The target is an HTH marR-type domain-containing protein from Actinocatenispora.

Target sequence: MALTPEIGDEVIAAVEEAGRVFSERFGSGVQSRDSHLSATQLRVLEAIEEYEAPVVSTLAATLDMGMPSVSRVCDRLEASGWVARQPVDDDRRLIEITLTARGRRLLGDVRRQRRKLIGEVMARMPATQQQALRRGLVAFAAAAGTSIRVSGRSRPA

Starting binder: DERRRRRRLIRRLFRAIARYLARLFLRAYRRSRDGDDDDDDGSALFRIYRWFVRQFVRVYREFRRRLRRR

Here is the predicted structure of the unmutated complex.
């Protein structure tokens, strides 16, 4: 099955534009000129949370970054109190990077702020278009082999 | 509960394999730096390591996705 040329191009362009908006408006560090968090720092923090105590080489491999670059970012995150380095008990040459309680709270705050910004944009849309966007995104994620998590909750609100 | 317990065990297995791969890579990487000119050998080792880690992460993410589909 193939897309029709005109309809397919317009939809692809819309998806590309939506991706750019998300990256620029919602995906970079939170709007703070308080120098809290860059987009790179956020990506590294999220990876540390996902892989649960990765080492620098694992982060470098998964983030497609050089090891010196990842190490420098981790130094800054540690100095800010958001991560900690922990030697592995069975092999102290291997050092894992973990989120501190402050780092976990920071990620929660960032997610809350991002949801607020997305909500403000969506509030300018008619409710029918909000529902259409939800249906489209769920279908797109399913086709791409992933699922869209709603807030990551295990219980309904 | 049994599914939550299974997910926890899978995460522990993932960490163990990731640690193992990192240990192998770091040992080889340090030997490469100590023994000779490290610019080409170190990069090649990291590219191979990266490839393996990415394949492993891809499988891990797919397995996690299947566990959530219920």
């Amino acid at each position: 099955m193939a897309l029709t040329p005109e309809i397919g191009d317009e939809v692809i362009a819309a998806v590309e534009e939506a991706g750019r908006v998300f990256s620029e408006r919602f995906g970079s560090g939170v709007q703070s000129r308080d120098s809290h968090l860059s987009a790179t720092q956020l990506r590294v923090l999220e990876a540390i949370e996902e892989y649960e105590a990765p080492v620098v080489s694992t982060l470098a491999a998964t983030l497609d970054m050089g090891m010196p670059s990842v190490s420098r970012v981790c130094d800054r995150l540690e100095a800010s109190g958001w991560v900690a380095r922990q030697p592995v008990d069975d092999d102290r040459r291997l050092i894992e990077i973990t989120l501190t309680a402050r780092g976990r709270r920071l990620l929660g705050d960032v997610r809350r702020q991002r949801r607020k910004l997305i909500g403000e944009v969506m509030a300018r849309m008619p409710a029918t278009q909000q529902q259409a966007l939800r249906r489209g995104l769920v279908a797109f994620a399913a086709a791409a082999g992933t699922s869209i998590r709603v807030s990551g909750r295990s219980r309904p609100a | 509960d049994e599914r939550r317990r299974r997910r926890r065990l899978i995460r522990r297995l993932f960490r163990a394999i990731a640690r193992y791969l990192a240990r192998l890579f770091l040992r080889a990487y340090r030997r490469s730096r100590d023994g000779d000119d490290d610019d080409d050998d170190g990069s090649a080792l990291f590219r191979i390591y990266r490839w393996f880690v990415r394949q492993f992460v891809r499988v891990y993410r797919e397995f996690r996705r299947r566990l959530r589909r219920r």

Every structure and binding outcome described here was computed, not measured.

The first step combined A18Q, R47Q and V57H, and the modelled interaction got stronger. In the binder's first helix, Gln18 formed a hydrogen bond to the backbone of target Tyr51. In its second helix, His57 kept valine's packing against Tyr51 while also packing against and hydrogen bonding to target Glu50. Position 47 made no lasting contact either way. The new polar contacts may have outweighed hydrogen bonds lost by binder Arg54 and Arg61, though no single replacement could be credited. This design became the reference, the running best on which further replacements were made.

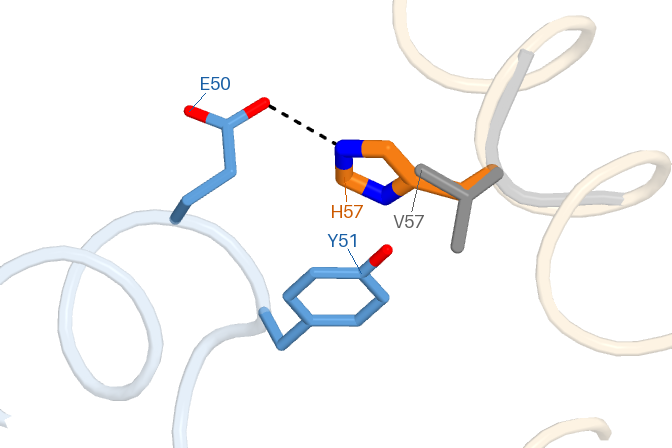
V57H beside target Glu50 and Tyr51, with the old side chain in gray, the new in orange and target residues in blue. The close-ups each come from a single predicted structure, whose polar contacts are dashed; the discussion ignores those that don't recur across predictions.

V53Q was predicted to destabilize the complex severely. Binder Val53 had rested against target Ala61, and the variant could not be placed with confidence. A longer, polar side chain probably suited this small nonpolar surface poorly.

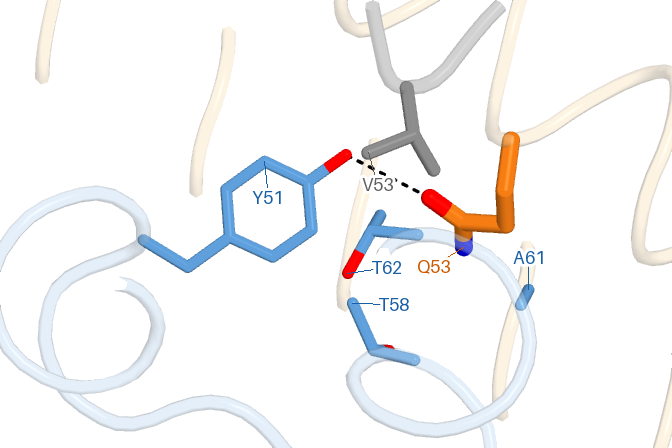
V53Q with target Tyr51, Thr58, Ala61 and Thr62.

With F25L, L26M and R27L together, the modelled interaction got much weaker. Binder Phe25 had packed against target Ser57 and Met67, whereas Leu26 only grazed the target and Arg27 had no stable partner. Losing the aromatic ring was a plausible cause, but no reliable pose emerged to test that idea.

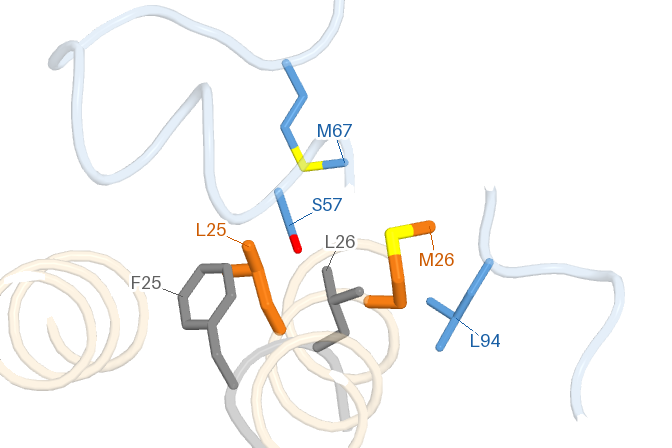
F25L and L26M near target Ser57, Met67 and Leu94.

The next step, L26M with V53G and R61Q, also greatly weakened the modelled interaction, leaving the binder's placement uncertain. Glycine removed the side chain that met target Ala61 and tends to loosen helices, while glutamine lacked the charge for binder Arg61's salt bridge to target Glu50. Either could have mattered, as could the methionine.

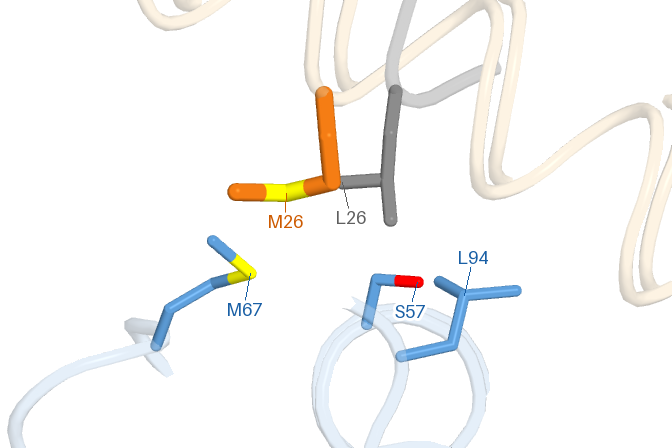
L26M near target Ser57, Met67 and Leu94.

R64K left the predicted stability essentially unchanged. Binder Arg64 had formed salt bridges with target Glu50 and Glu52, and lysine kept only the link to Glu52. A positive charge near these acids was apparently sufficient, but the reference retained arginine.

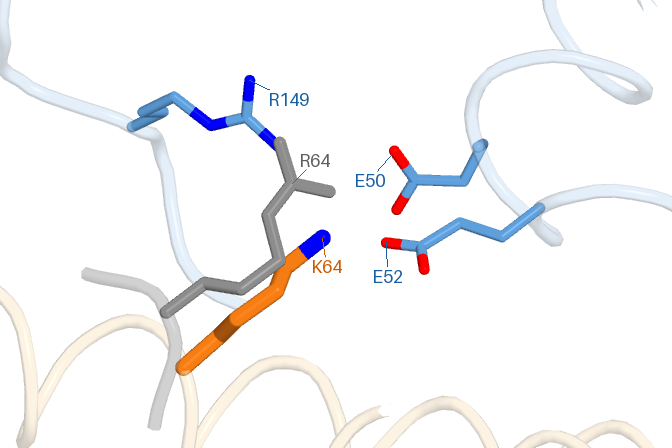
R64K with target Glu50, Glu52 and Arg149.

Combining R30E, F46V and Y60K was predicted to be strongly destabilizing. Binder Glu30 turned a repulsion with target Arg93 into a salt bridge. However, Val46 lost phenylalanine's packing on target Ala60 and Ala61, and Lys60 lost tyrosine's hydrogen bond to target Glu52. The binder shifted, gaining contacts around target Thr58 but losing others along its first helix. The improved charge pairing evidently could not offset the accompanying changes.

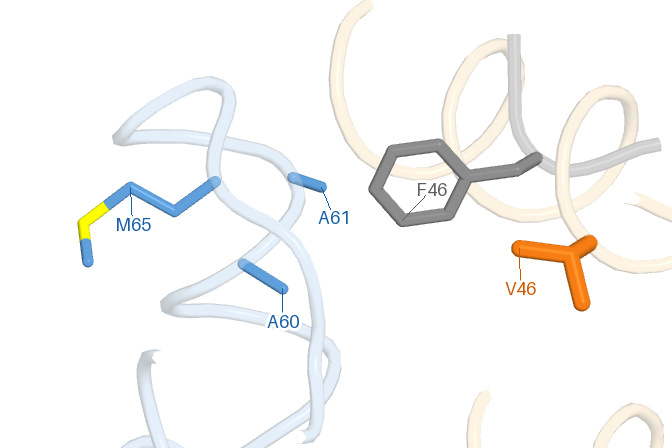
F46V beside target Ala60, Ala61 and Met65.

After R11K, the modelled interaction was about as strong as before. Lysine still lay against target Glu52 but lacked arginine's salt bridge, suggesting that this bridge was dispensable. Arg11 stayed in the reference.

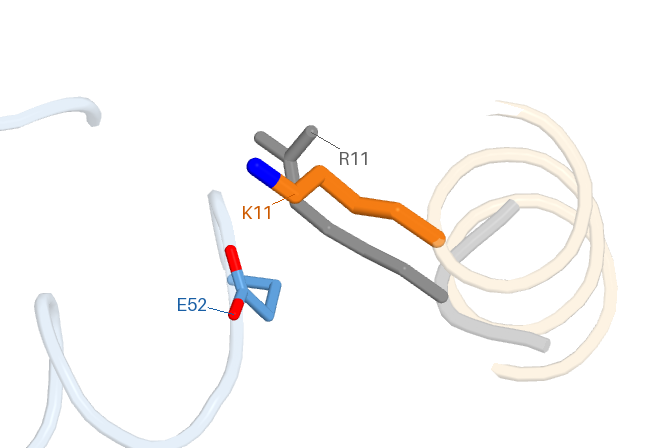
R11K beside target Glu52.

R15F, one helical turn along, sharply destabilized the predicted complex, and no dependable pose was found. Binder Arg15 had hydrogen bonded to the backbone of target Glu52 and paired with target Glu96. A phenyl ring could do neither, which probably explained the loss.

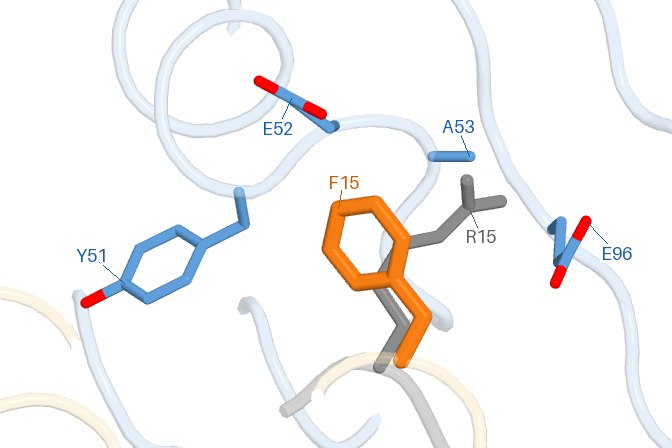
R15F among target Tyr51, Glu52, Ala53 and Glu96.

A22Y, R23K and D40N together made the modelled interaction far weaker, with no trustworthy placement. Binder Ala22 had sat just within reach of target Val55, Ser57 and Leu94, so tyrosine may have been too bulky. Lysine might also have disturbed Arg23's salt bridge to target Asp91, while Asp40 had only brushed target Pro68. These effects could not be separated.

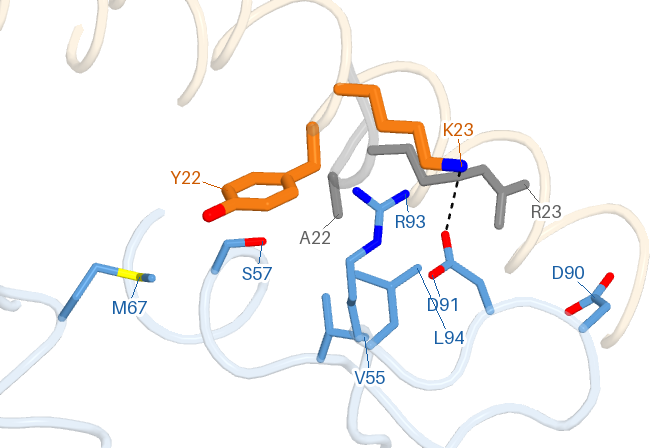
A22Y and R23K near target Val55, Ser57, Asp91 and Leu94.

R11E was predicted to destabilize the complex. Glutamate still packed against target Glu52, but now brought like charges together, and binder Arg15 lost its hydrogen bond to that residue's backbone. Since lysine had been tolerated, repulsion seemed a better explanation than the missing salt bridge.

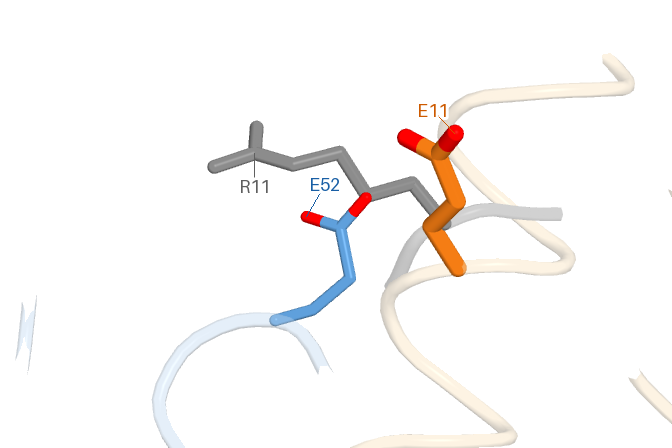
R11E beside target Glu52.

With R54L, the modelled interaction got stronger. Binder Arg54 had only skimmed target Ala61 and Thr62, whereas leucine packed against Thr62. Binder Leu26 also gained contact with target Met67, although binder Phe14 left target Tyr51. A compact nonpolar side chain may have fitted better than a long, charged one without a partner. This variant became the reference.

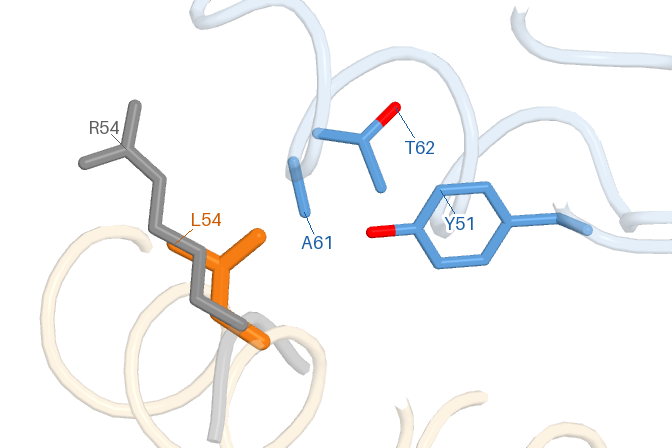
R54L with target Tyr51, Ala61 and Thr62.

L54I made no appreciable difference to the predicted stability. Isoleucine lost the packing on target Thr62 and only grazed target Tyr51. The earlier gain therefore probably owed more to exchanging arginine for a nonpolar residue than to that particular contact. Leucine was kept.

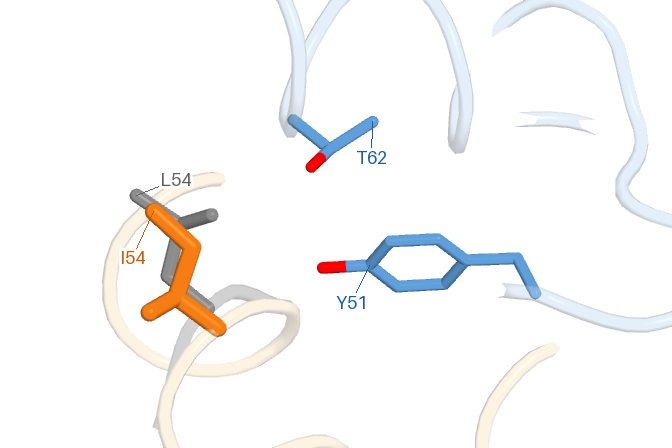
L54I near target Tyr51 and Thr62.

The modelled interaction became much weaker with Y49T, which gave no credible pose. Binder Tyr49 had hydrogen bonded to target Ser57 and Thr58, including the latter's backbone, and packed against Ser57 and Ala61. Threonine also carries a hydroxyl, but presumably lacked the reach and broad surface to fill this role.

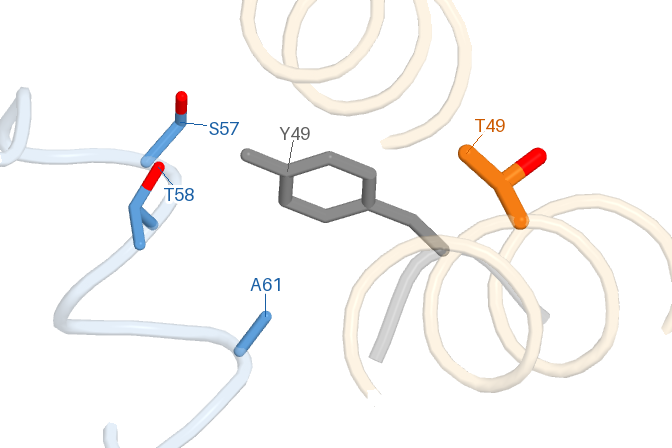
Y49T with target Ser57, Thr58 and Ala61.

H57F was predicted to destabilize the complex. Phenylalanine packed against target Tyr51, Thr58 and Thr62, and binder Gln18 gained a hydrogen bond to Thr58, but histidine's contacts with target Glu50 disappeared. A polar ring able to bond to that carboxylate seemed worth more than extra nonpolar packing.

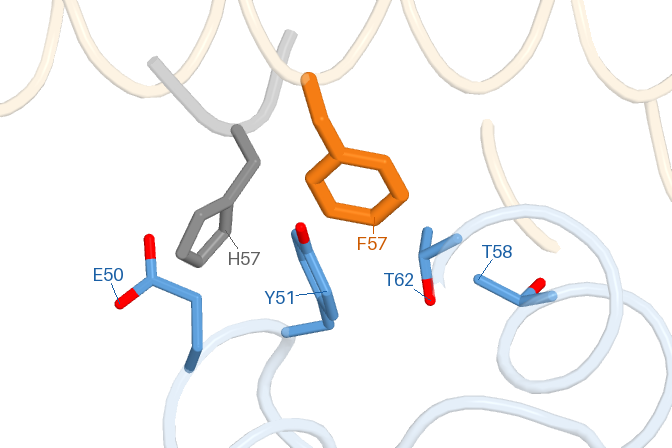
H57F among target Glu50, Tyr51, Thr58 and Thr62.

Together, F46Y, Y49F and R64E caused a large predicted destabilization and left the pose unresolved. They added a hydroxyl to the ring lying on target Ala60 and Ala61, removed the hydroxyl that bonded to target Ser57 and Thr58, and reversed the charge facing target Glu50 and Glu52. Each was a plausible liability, but none was tested alone.

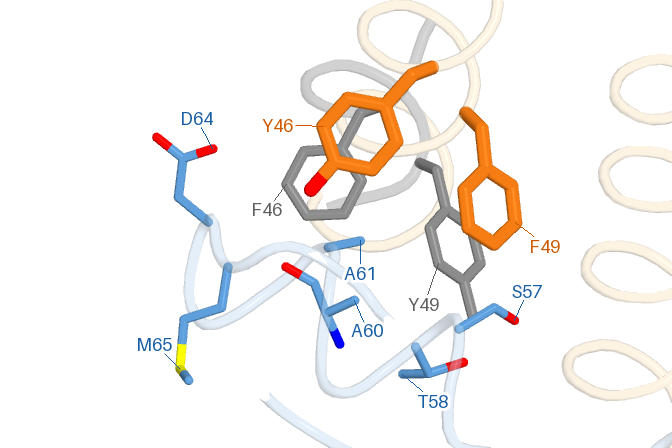
F46Y and Y49F near target Ser57, Thr58, Ala60 and Ala61.

Y29L was predicted to stabilize the complex. Tyrosine had packed against target Met67, which leucine hardly reached, so the local contacts did not explain the gain. Elsewhere, binder Phe14 and Gln18 now packed against target Tyr51, and binder Arg15 against target Glu52. The smaller side chain may have let the first helix settle more closely. The variant became the reference.

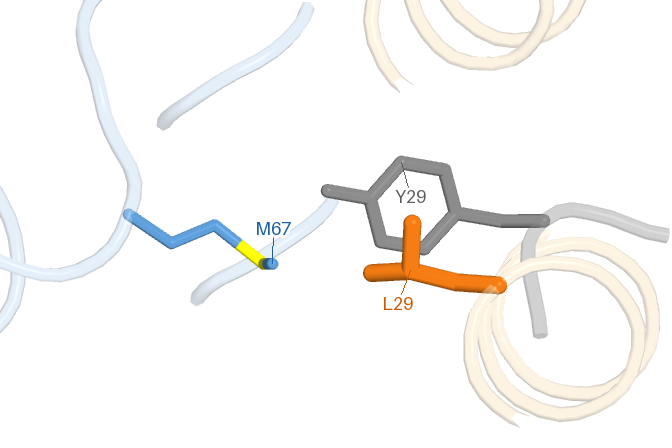
Y29L beside target Met67.

I48A neither strengthened nor weakened the modelled interaction noticeably. Neither side chain made sustained contact with the target, consistent with a position outside the interface. The reference kept Ile48.

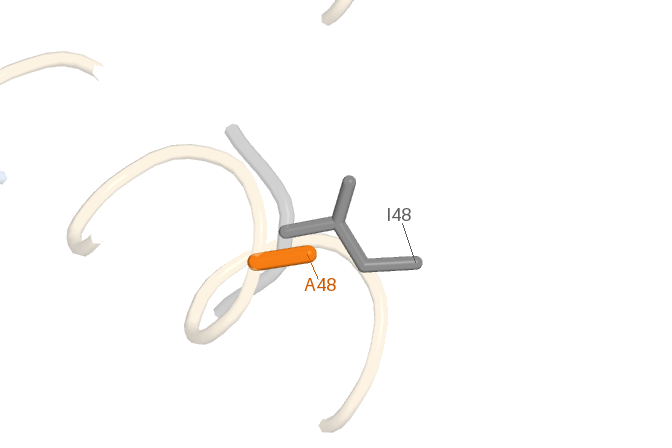
I48A, with no target residue close enough to be drawn.

With R19E, R23K and F46H, the modelled interaction got far weaker and no convincing pose remained. Binder Arg19 had packed against target Val88 and paired with target Glu96, which glutamate would be expected to repel. The other replacements altered the partner of target Asp91 and put a more polar ring against target Ala60 and Ala61. The charge reversal was a likely contributor, though it was not isolated.

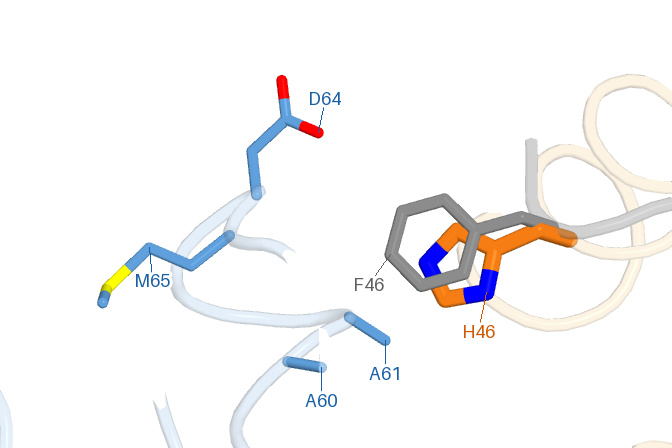
F46H, laid onto the reference pose, near target Ala60, Ala61, Asp64 and Met65.

The best design overall carried A18Q, Y29L, R47Q, R54L and V57H. Its modelled interaction was far stronger than the starting binder's, and its interface was predicted with confidence.

Final binder: DERRRRRRLIRRLFRAIQRYLARLFLRALRRSRDGDDDDDDGSALFQIYRWFVLQFHRVYREFRRRLRRR

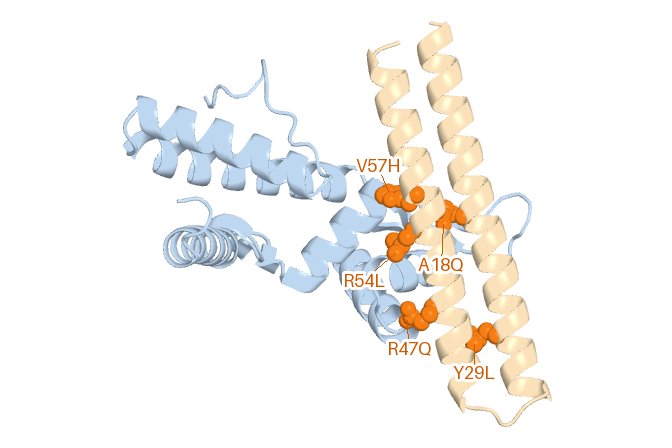
The whole final complex, with the target pale blue, the binder pale orange and side chains that differ from the start as orange spheres.

The predictions favored a binder that met the target's acidic residues with positive or hydrogen-bonding side chains. The clearest cases were binder Arg15, bridging the Glu52 backbone and Glu96, and His57, bonding to Glu50. Binder positions 11 and 64 accepted either arginine or lysine. Binder Arg19 and Arg23 paired with target Glu96 and Asp91, though they were changed only in combinations.

Along the target helix running from Ser57 to Thr62, the predictions favored tyrosine at binder position 49, a small nonpolar valine at 53, and leucine or isoleucine at 54. Binder Phe46, on target Ala60 and Ala61, and Phe25, on target Ser57 and Met67, looked worth keeping, again on evidence from combined replacements. Binder Phe14 and Gln18 covered target Tyr51, and leucine was preferred to tyrosine at binder position 29. The changes to avoid were a negative charge facing the target's glutamates, a long polar side chain at binder position 53, a shorter substitute for Tyr49, and trading the polar contacts of Arg15 or His57 for nonpolar bulk.